A lysine on a loop of the target, a TNase-like domain-containing protein, sat between the two chains of the starting antibody Fv, which contacted both its side chain and its backbone. The site also included a second loop, where three arginines flanked a pair of glycines.

Target sequence: MYLIDGDTADVGNDRFRLVGYDTPETYKPRCRYEKALGDEATRRARQLVREAGTVEFIVLPGRDKYGRGLARIFLHGHDLGSILISEGLARPYRGGRRQSWCG

Starting design: VH: QVQLVQSGAEVKKPGASVKVSCKGSGYTFDDRVMHWVRQAPGQRLEWIGEINSDSGEARYNQKFKGRVTLTVDISASTAYMELSSLRSEDTAVYYCAREDIDTELVDIWGQGTLVTVSS VL: DVVMTQSPLSLPVTPGEPASISCRSSQSYDPDTLGYALNWYLQKPGQSPQLLIYGVSYRFSGVPDRFSGSGSGTDFTLKISRVEAEDVGVYYCMQDSDESITFGQGTKVEIK

In silico complex, binder last:
């Protein structure tokens, strides 16, 4: 498993959206703050996974509008997304246009 | 079964406003995004905007900004689109359409509401 | 503003024959970089649009396997391997981004 960024993971040839949260964009960020925070969210997510040693990767049914699989990651029973939200590195996300990190 | 049922057809004069309702059933309304799309006769589908029923926050196609207002009434499981300062080119069928929370697909559409603006 | 351009705009077909509809985007798509999503809708006569294909190539639930999508970058294609009478209507490609949703002009498929 490889975290592309804070809310996206690759497993083998499959890409997964980690549902329930949104991290700042790192590839085409709208501002420097978004890039910086997205990079930090990515680093922190990778650190948390490394430090957990073993993680639970739960595949959900269906695919998103980009064709990605859907999943959640739990670290000893704690949702990765919830941890990142609590640390100010992600926001809860329930669909629609994502809130800007710039401004 | 997920359903979106829209209010009936409207006939308006130029300069008036129209408010179209869209009632959802068969899903949890308060954690979903509702889109609004219109189709003038013989024209392509045109996105008007979206509203997050959880936050009440709306985003608009810039073409309609200033003339359109999207709202929700969670207790009634109903979304509303109000378009003001109507012109004859606003004559169209107006659709509401739901976005799925996990897939983000716009997969369920209302039956459409014909709004006719007499010239 | 992302512009979606379809061709042809009118496509008369004989039942049992294949059909192919093209869609070009003014901006490049790459789902691996979380840019824009590319979907296809069918609007049958007198009906609301219905989702056929999402993520360029994935069939929505209940969509027959005679429908397929493909493409990358700016160029995308919807194919119907053998057109049936219930396939008539207007086909729209759609891009879905964080900024907006935009549709192509539509391709009217009809029996000749």
């Amino acid at each position: 498993m490889y975290l592309i960024d804070g809310d996206t993971a690759d497993v083998g040839n499959d890409r997964f959206r980690l549902v329930g949260y949104d991290t700042p964009e790192t590839y085409k960020p709208r501002c420097r703050y978004e890039k910086a925070l997205g990079d930090e969210a990515t680093r922190r997510a990778r650190q948390l996974v490394r430090e957990a040693g073993t993680v639970e990767f739960i595949v959900l049914p269906g695919r998103d509008k980009y064709g990605r699989g859907l999943a959640r990651i739990f670290l000893h029973g704690h949702d990765l997304g919830s941890i990142l939200i609590s640390e100010g590195l992600a926001r809860p996300y329930r669909g629609g246009r994502r809130q800007s990190w710039c401004g | 079964q997920v359903q979106l049922v829209q209010s009936g057809a409207e006939v308006k004069k130029p300069g008036a406003s129209v408010k179209v309702s869209c009632k959802g059933s068969g899903y949890t309304f308060d954690d979903r995004v509702m889109h609004w799309v219109r189709q003038a006769p013989g024209q392509r589908l045109e996105w008007i905007g979206e509203i997050n029923s959880d936050s009440g926050e709306a985003r608009y196609n810039q073409k309609f900004k200033g003339r359109v207002t999207l709202t929700v009434d969670i207790s009634a499981s109903t979304a509303y689109m109000e378009l003001s300062s109507l012109r004859s080119e606003d004559t169209a069928v107006y659709y509401c359409a739901r976005e799925d929370i996990d897939t983000e697909l716009v997969d369920i559409w209302g039956q459409g509401t014909l709004v006719t603006v007499s010239s | 503003d992302v512009v979606m351009t379809q061709s042809p705009l009118s496509l008369p077909v004989t039942p049992g024959e294949p059909a192919s509809i093209s869609c070009r985007s003014s901006q490049s798509y790459d789902p691996d970089t979380l840019g824009y999503a590319l979907n296809w809708y069918l609007q049958k006569p007198g009906q609301s649009p219905q989702l056929l294909i999402y993520g360029v190539s994935y069939r929505f639930s209940g969509v027959p396997d005679r429908f397929s999508g493909s493409g990358s970058g700016t160029d995308f294609t919807l194919k119907i391997s053998r057109v049936e009478a219930e396939d008539v209507g207007v086909y729209y490609c759609m891009q879905d981004s964080d900024e907006s949703i935009t549709f192509g002009q539509g391709t009217k498929v009809e029996i000749k």

All structures and changes in binding described here were computed, and none was confirmed by measurement. Binder residues are marked heavy or light and numbered sequentially along each chain. Each variant was compared with its parent, the best design up to that point.

## Variant 1: heavy E50Y

The change was heavy E50Y, and the predicted hold on the target was neither tighter nor looser. In CDR-H2, the glutamate had rested against target G96 and R97, forming a salt bridge with R97 and a hydrogen bond to its backbone. Tyrosine kept everything but the salt bridge, suggesting that the charge was dispensable while the other contacts survived. The parent stayed the same.

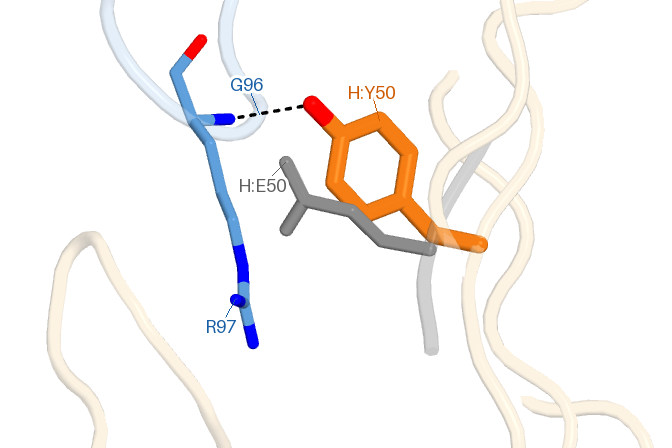
Heavy E50Y beside target G96 and R97, with the old side chain in gray, the new one in orange and target residues in blue. Each close-up shows one of several predicted models, with close polar atoms joined by dashes; the description keeps to bonds found in a majority of the models.

## Variant 2: light Y58N/S97V

With light Y58N/S97V applied, predicted binding was greatly reduced. In the parent, light Y58 in CDR-L2 lay against target R63 and G67, and the backbone of light S97 in CDR-L3 hydrogen-bonded to target R97. The variant could not be placed reliably on the target, so its contacts offered no explanation. The pair was dropped.

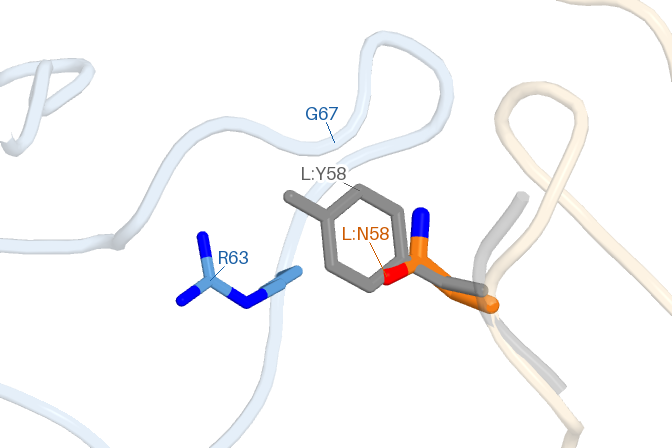
The light Y58N substitution with target R63 and G67.

## Variant 3: light N39Y/D98E

Modelled affinity for light N39Y/D98E showed no real departure from the parent. At light 39 in CDR-L1, tyrosine leaned on target K65, which asparagine had only grazed. At light 98 in CDR-L3, glutamate preserved the salt bridge with target R98 and added a hydrogen bond from its backbone to target R97. Heavy R59 also bonded to the backbone of target R98. These extra contacts brought no evident benefit, and neither substitution was kept.

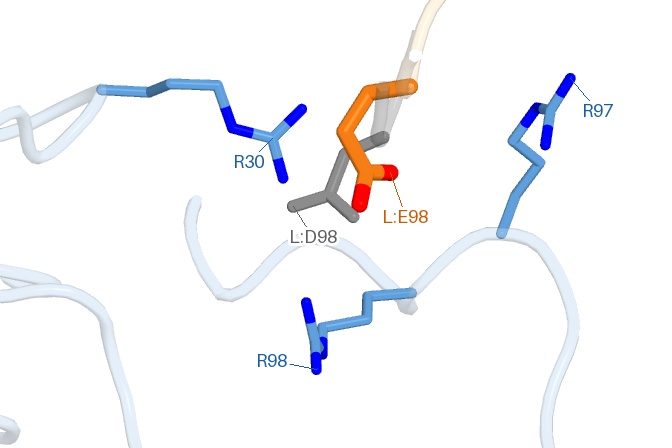
Light D98E with target R30, R97 and R98.

## Variant 4: light D98P

Light D98P left the computed hold on the target about the same. Proline gave up the aspartate's salt bridge with target R98 and merely brushed target R30. That bridge apparently contributed little, as can happen when pairing two charges barely repays the cost of taking them out of water. The aspartate was retained.

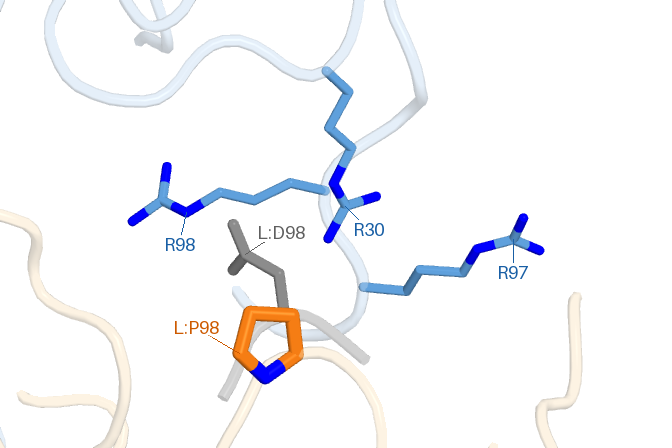
Light D98P with target R30, R97 and R98.

## Variant 5: light Y58N

With light Y58N applied alone, binding was predicted to be maintained. The shorter asparagine scarcely reached target R63 and G67, so the ring's packing there seemed inessential. By inference, the large loss in variant 2 came from light S97V or from the combination, although valine was never tried alone. The parent was unchanged.

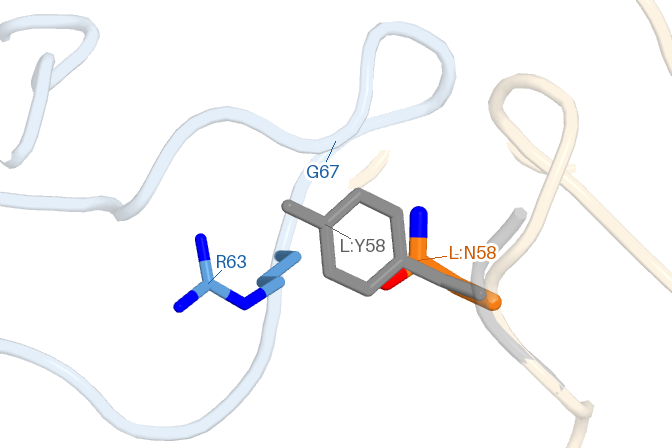
Light Y58N beside target R63 and G67.

## Variant 6: heavy V33Q

Expected affinity for heavy V33Q was level with the parent. Like valine, glutamine at this CDR-H1 position covered target G95 and G96, although heavy E50 lost its hydrogen bond to the backbone of target R97. Glycines leave the backbone open to close approach, and the methylene groups of glutamine may have supplied enough surface to cover it. Valine stayed.

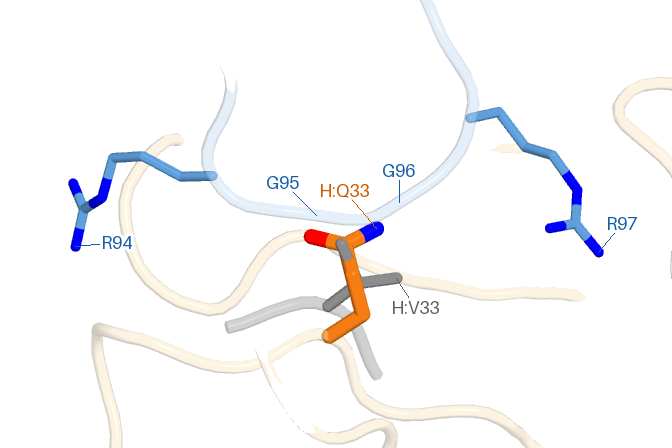
Heavy V33Q with target R94, G95, G96 and R97.

## Variant 7: heavy R32P

The change was heavy R32P, and the predicted hold on the target was tighter. The CDR-H1 arginine had made no lasting contact with the target, whereas proline settled against target R94. Elsewhere, heavy N52 gained a hydrogen bond to the backbone of target G95, and light D98 lost its salt bridge with target R98.

Proline may have helped by adding packing, by stiffening its loop, or by removing a positive charge near an arginine-rich surface. One substitution could not separate these effects. This variant became the parent.

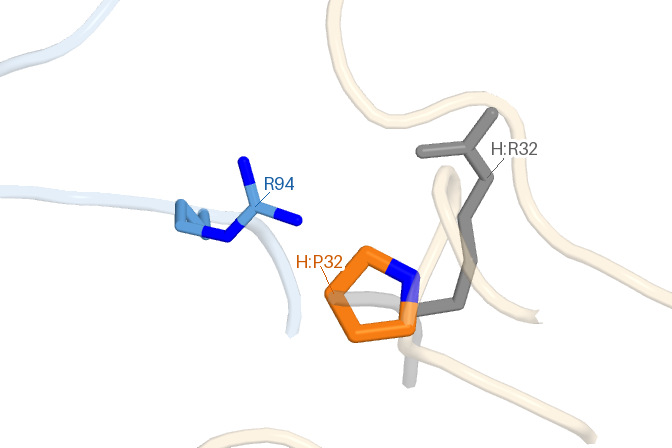
Heavy R32P beside target R94.

## Variant 8: light Y58R

With light Y58R applied, modelled binding was maintained. Arginine lay against target R63, as tyrosine had, and traded packing on target G67 for a hydrogen bond to its backbone. It also put a positive charge close to that of R63. Heavy E50 gained contact with target G96, and heavy E99 formed a salt bridge with target R97. The gains and the repulsion may have cancelled, and the substitution was not carried forward.

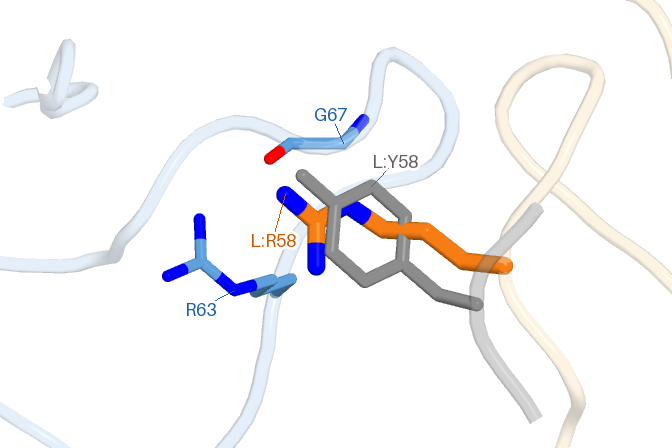
Light Y58R with target R63 and G67.

## Variant 9: heavy E50T/D54I

Computed affinity for heavy E50T/D54I showed a steep decline from the parent. Both positions lay in CDR-H2. Threonine lost the glutamate's hydrogen bond to the backbone of target R97 and made no consistent contact in its place. Isoleucine still touched target R94 but could not reproduce the aspartate's salt bridge.

Losing two polar links to the same target loop probably explained the decline. Tyrosine at heavy 50 had kept the backbone bond, so threonine may simply have been too short, but neither substitution was tested alone. Both were discarded.

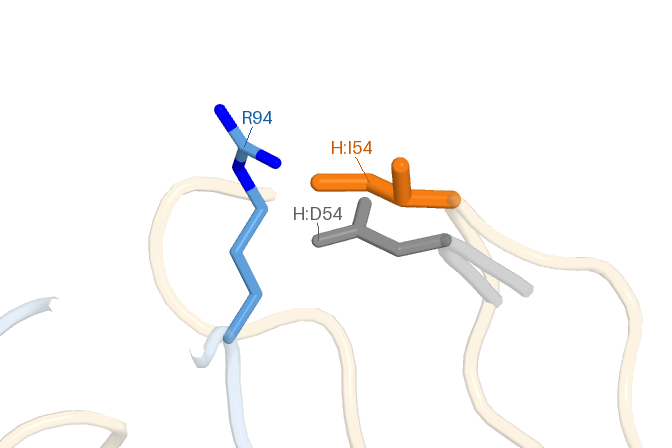
Heavy D54I beside target R94.

## Variant 10: heavy F29Q

Heavy F29Q made the predicted hold neither tighter nor looser. The CDR-H1 phenylalanine had only skimmed target R94, while the glutamine hydrogen-bonded to it through the backbone. Because that bond did not use the new side chain, it probably reflected a small shift of the loop. The parent kept phenylalanine.

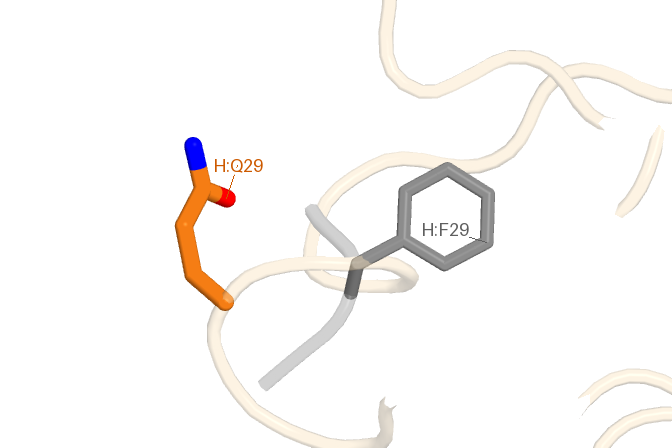
Heavy F29Q, with the old binder overlaid on the new pose and no target residue near enough to be drawn.

## Variant 11: light D32E

With light D32E applied, binding was expected to stay much the same. Both acids at this CDR-L1 position formed a salt bridge with R15, on a strand of the target. The flexible arginine presumably accommodated the extra methylene group. The substitution was not adopted.

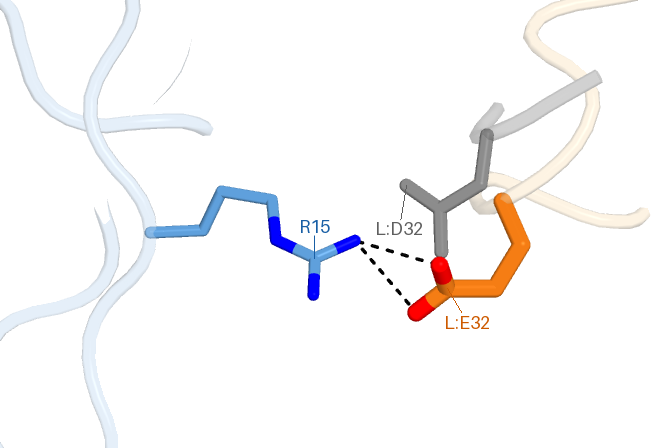
Light D32E beside target R15.

## Variant 12: heavy I101E

Predicted affinity for heavy I101E showed a large improvement over the parent. In CDR-H3, isoleucine had offered target R94 only a nonpolar surface. Glutamate kept that packing and added a salt bridge. An arginine has a hydrocarbon stem and a charged tip, and glutamate probably suited this one by complementing both.

The surroundings shifted too. Heavy E50 came to rest on target G96 and heavy D102 on target V19, while heavy N52 lost its bond to the backbone of target G95. Heavy E104 now lay close to the like charge of target D64. This variant became the parent.

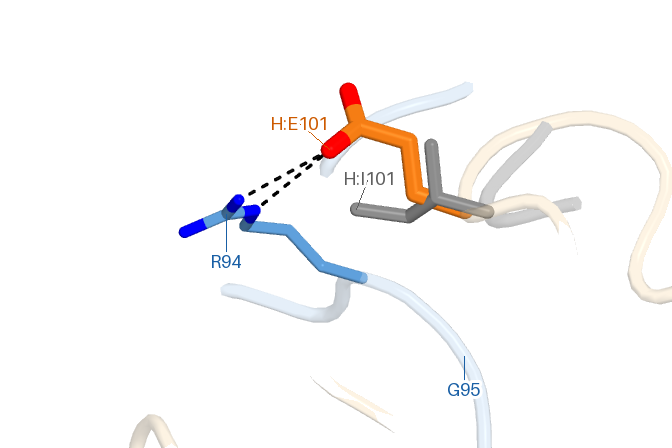
Heavy I101E with target R94 and G95.

## Variant 13: heavy D30T

The change was heavy D30T, and the modelled hold on the target was about the same. This CDR-H1 position hydrogen-bonded to target R94 through its backbone both before and after, which likely explained why the side chain mattered little. The parent remained as it was.

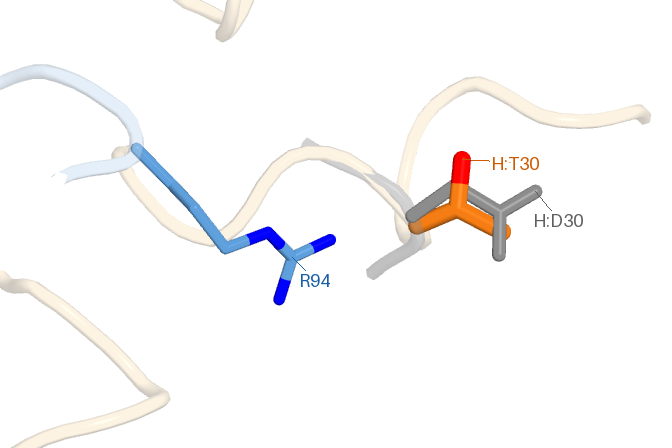
Heavy D30T beside target R94.

## Variant 14: heavy E57Q

With heavy E57Q applied, computed binding was maintained. The CDR-H2 glutamate had made only glancing contact with target Q99, and glutamine made none that persisted. Elsewhere, light D98 gained packing against target R98. Heavy 57 seemed too peripheral for its charge to count, and the substitution was set aside.

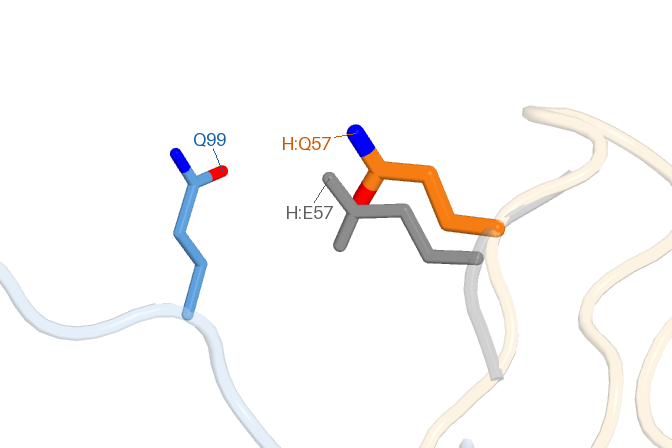
Heavy E57Q with target Q99.

## Variant 15: heavy V33S

Expected affinity for heavy V33S declined from the parent. Serine hardly reached target G95 and G96, which valine had covered. The neighbouring target R97 also lost its packing and salt bridge with heavy E50, as well as its salt bridge with light D96.

Glutamine had been tolerated here in an earlier parent, so polarity alone was an unlikely cause. More plausibly, serine was too small to support the glycine pair and keep the adjacent arginine in position. Valine was retained.

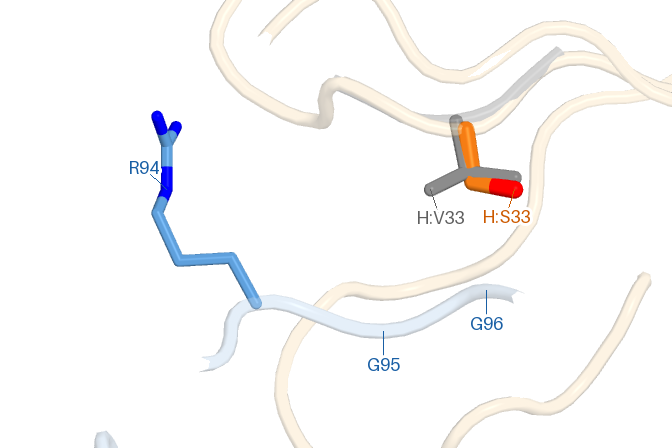
Heavy V33S with target R94, G95 and G96.

## Variant 16: heavy D30T/E104Q

Heavy D30T/E104Q tightened the predicted hold on the target. Threonine at heavy 30 preserved the backbone hydrogen bond to target R94. In CDR-H3, heavy E104 had formed salt bridges with target K65 and R98 and a hydrogen bond to target Y93, but it had also sat near the negative target D64. Glutamine gave up those bonds, stayed against K65 and Y93, and added packing on target G95. Light D98 gained a salt bridge with target R98 and a hydrogen bond to its backbone, while heavy D102 left target V19.

Since heavy D30T alone had made no difference in the same parent, heavy E104Q was the likely source of the gain, though a joint effect remained possible. The neutral amide may have relieved repulsion from target D64 while light D98 took over the pairing with target R98. Both substitutions were carried forward.

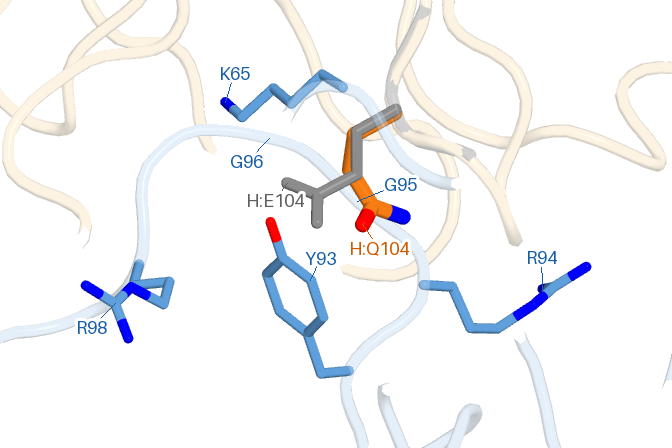
Heavy E104Q among target K65, Y93, R94, G95, G96 and R98.

## Variant 17: light Y58F

With light Y58F applied, binding was predicted to be maintained. Phenylalanine lay against target R63 and G67 just as tyrosine had, so the hydroxyl appeared unnecessary. This agreed with the position's tolerance of asparagine and arginine as single substitutions. The parent kept tyrosine.

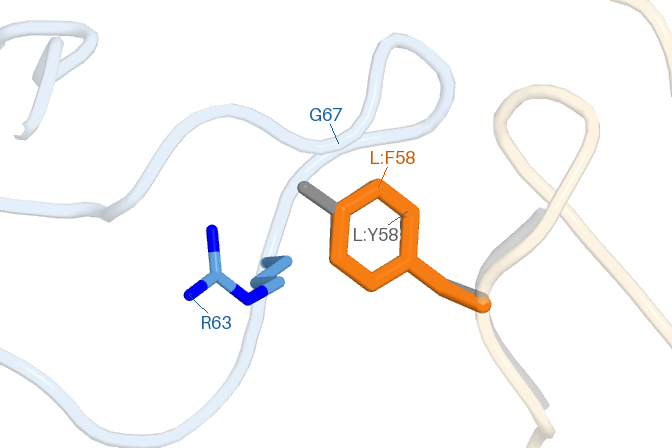
Light Y58F with target R63 and G67.

## The best design and what this target wants

The best design carried heavy D30T/R32P/I101E/E104Q with an unchanged light chain. Its predicted binding was far better than that of the starting design, and its interface was modelled with confidence.

Final design: VH: QVQLVQSGAEVKKPGASVKVSCKGSGYTFTDPVMHWVRQAPGQRLEWIGEINSDSGEARYNQKFKGRVTLTVDISASTAYMELSSLRSEDTAVYYCAREDEDTQLVDIWGQGTLVTVSS VL: DVVMTQSPLSLPVTPGEPASISCRSSQSYDPDTLGYALNWYLQKPGQSPQLLIYGVSYRFSGVPDRFSGSGSGTDFTLKISRVEAEDVGVYYCMQDSDESITFGQGTKVEIK

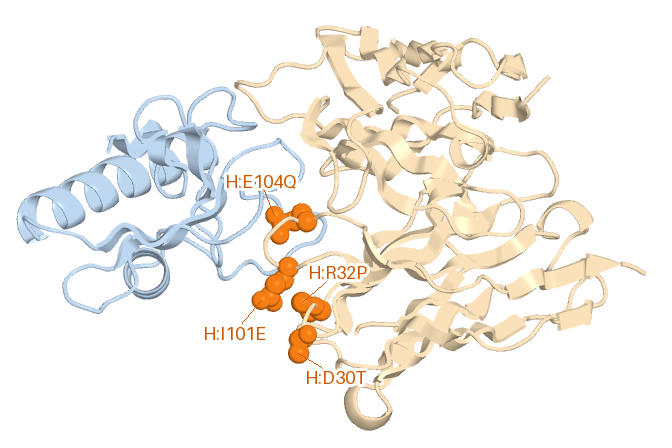
The whole final complex, with the target in pale blue, the binder in pale orange and the side chains that differ from the start as orange spheres.

The predictions favored a binder that enclosed target R94 with both packing and negative charge. Heavy E101 and D54 supplied the acids, heavy P32 a compact neutral surface, and heavy 30 a backbone hydrogen bond. Further along that loop, target G95 and G96 seemed to need enough bulk at heavy 33, where valine or glutamine served. Target R97 was met by light D96, the backbone of light S97, and a side chain at heavy 50 long enough to hydrogen-bond to its backbone, either glutamate or tyrosine.

Target K65, the lysine between the chains, was held by backbone hydrogen bonds from heavy T103 and light G55, a salt bridge with light D96, and packing from both chains. Beside it, the predictions leaned toward a neutral amide at heavy 104, where an acid had approached target D64. Light 58, light 98 and heavy 57 looked more permissive.

The predictions argued against arginine at heavy 32, a side chain as small as serine at heavy 33, and the pairs heavy E50T/D54I and light Y58N/S97V. Even on this positively charged site, they favored negative charge selectively, most clearly where an acid could both lie against target R94 and pair with it.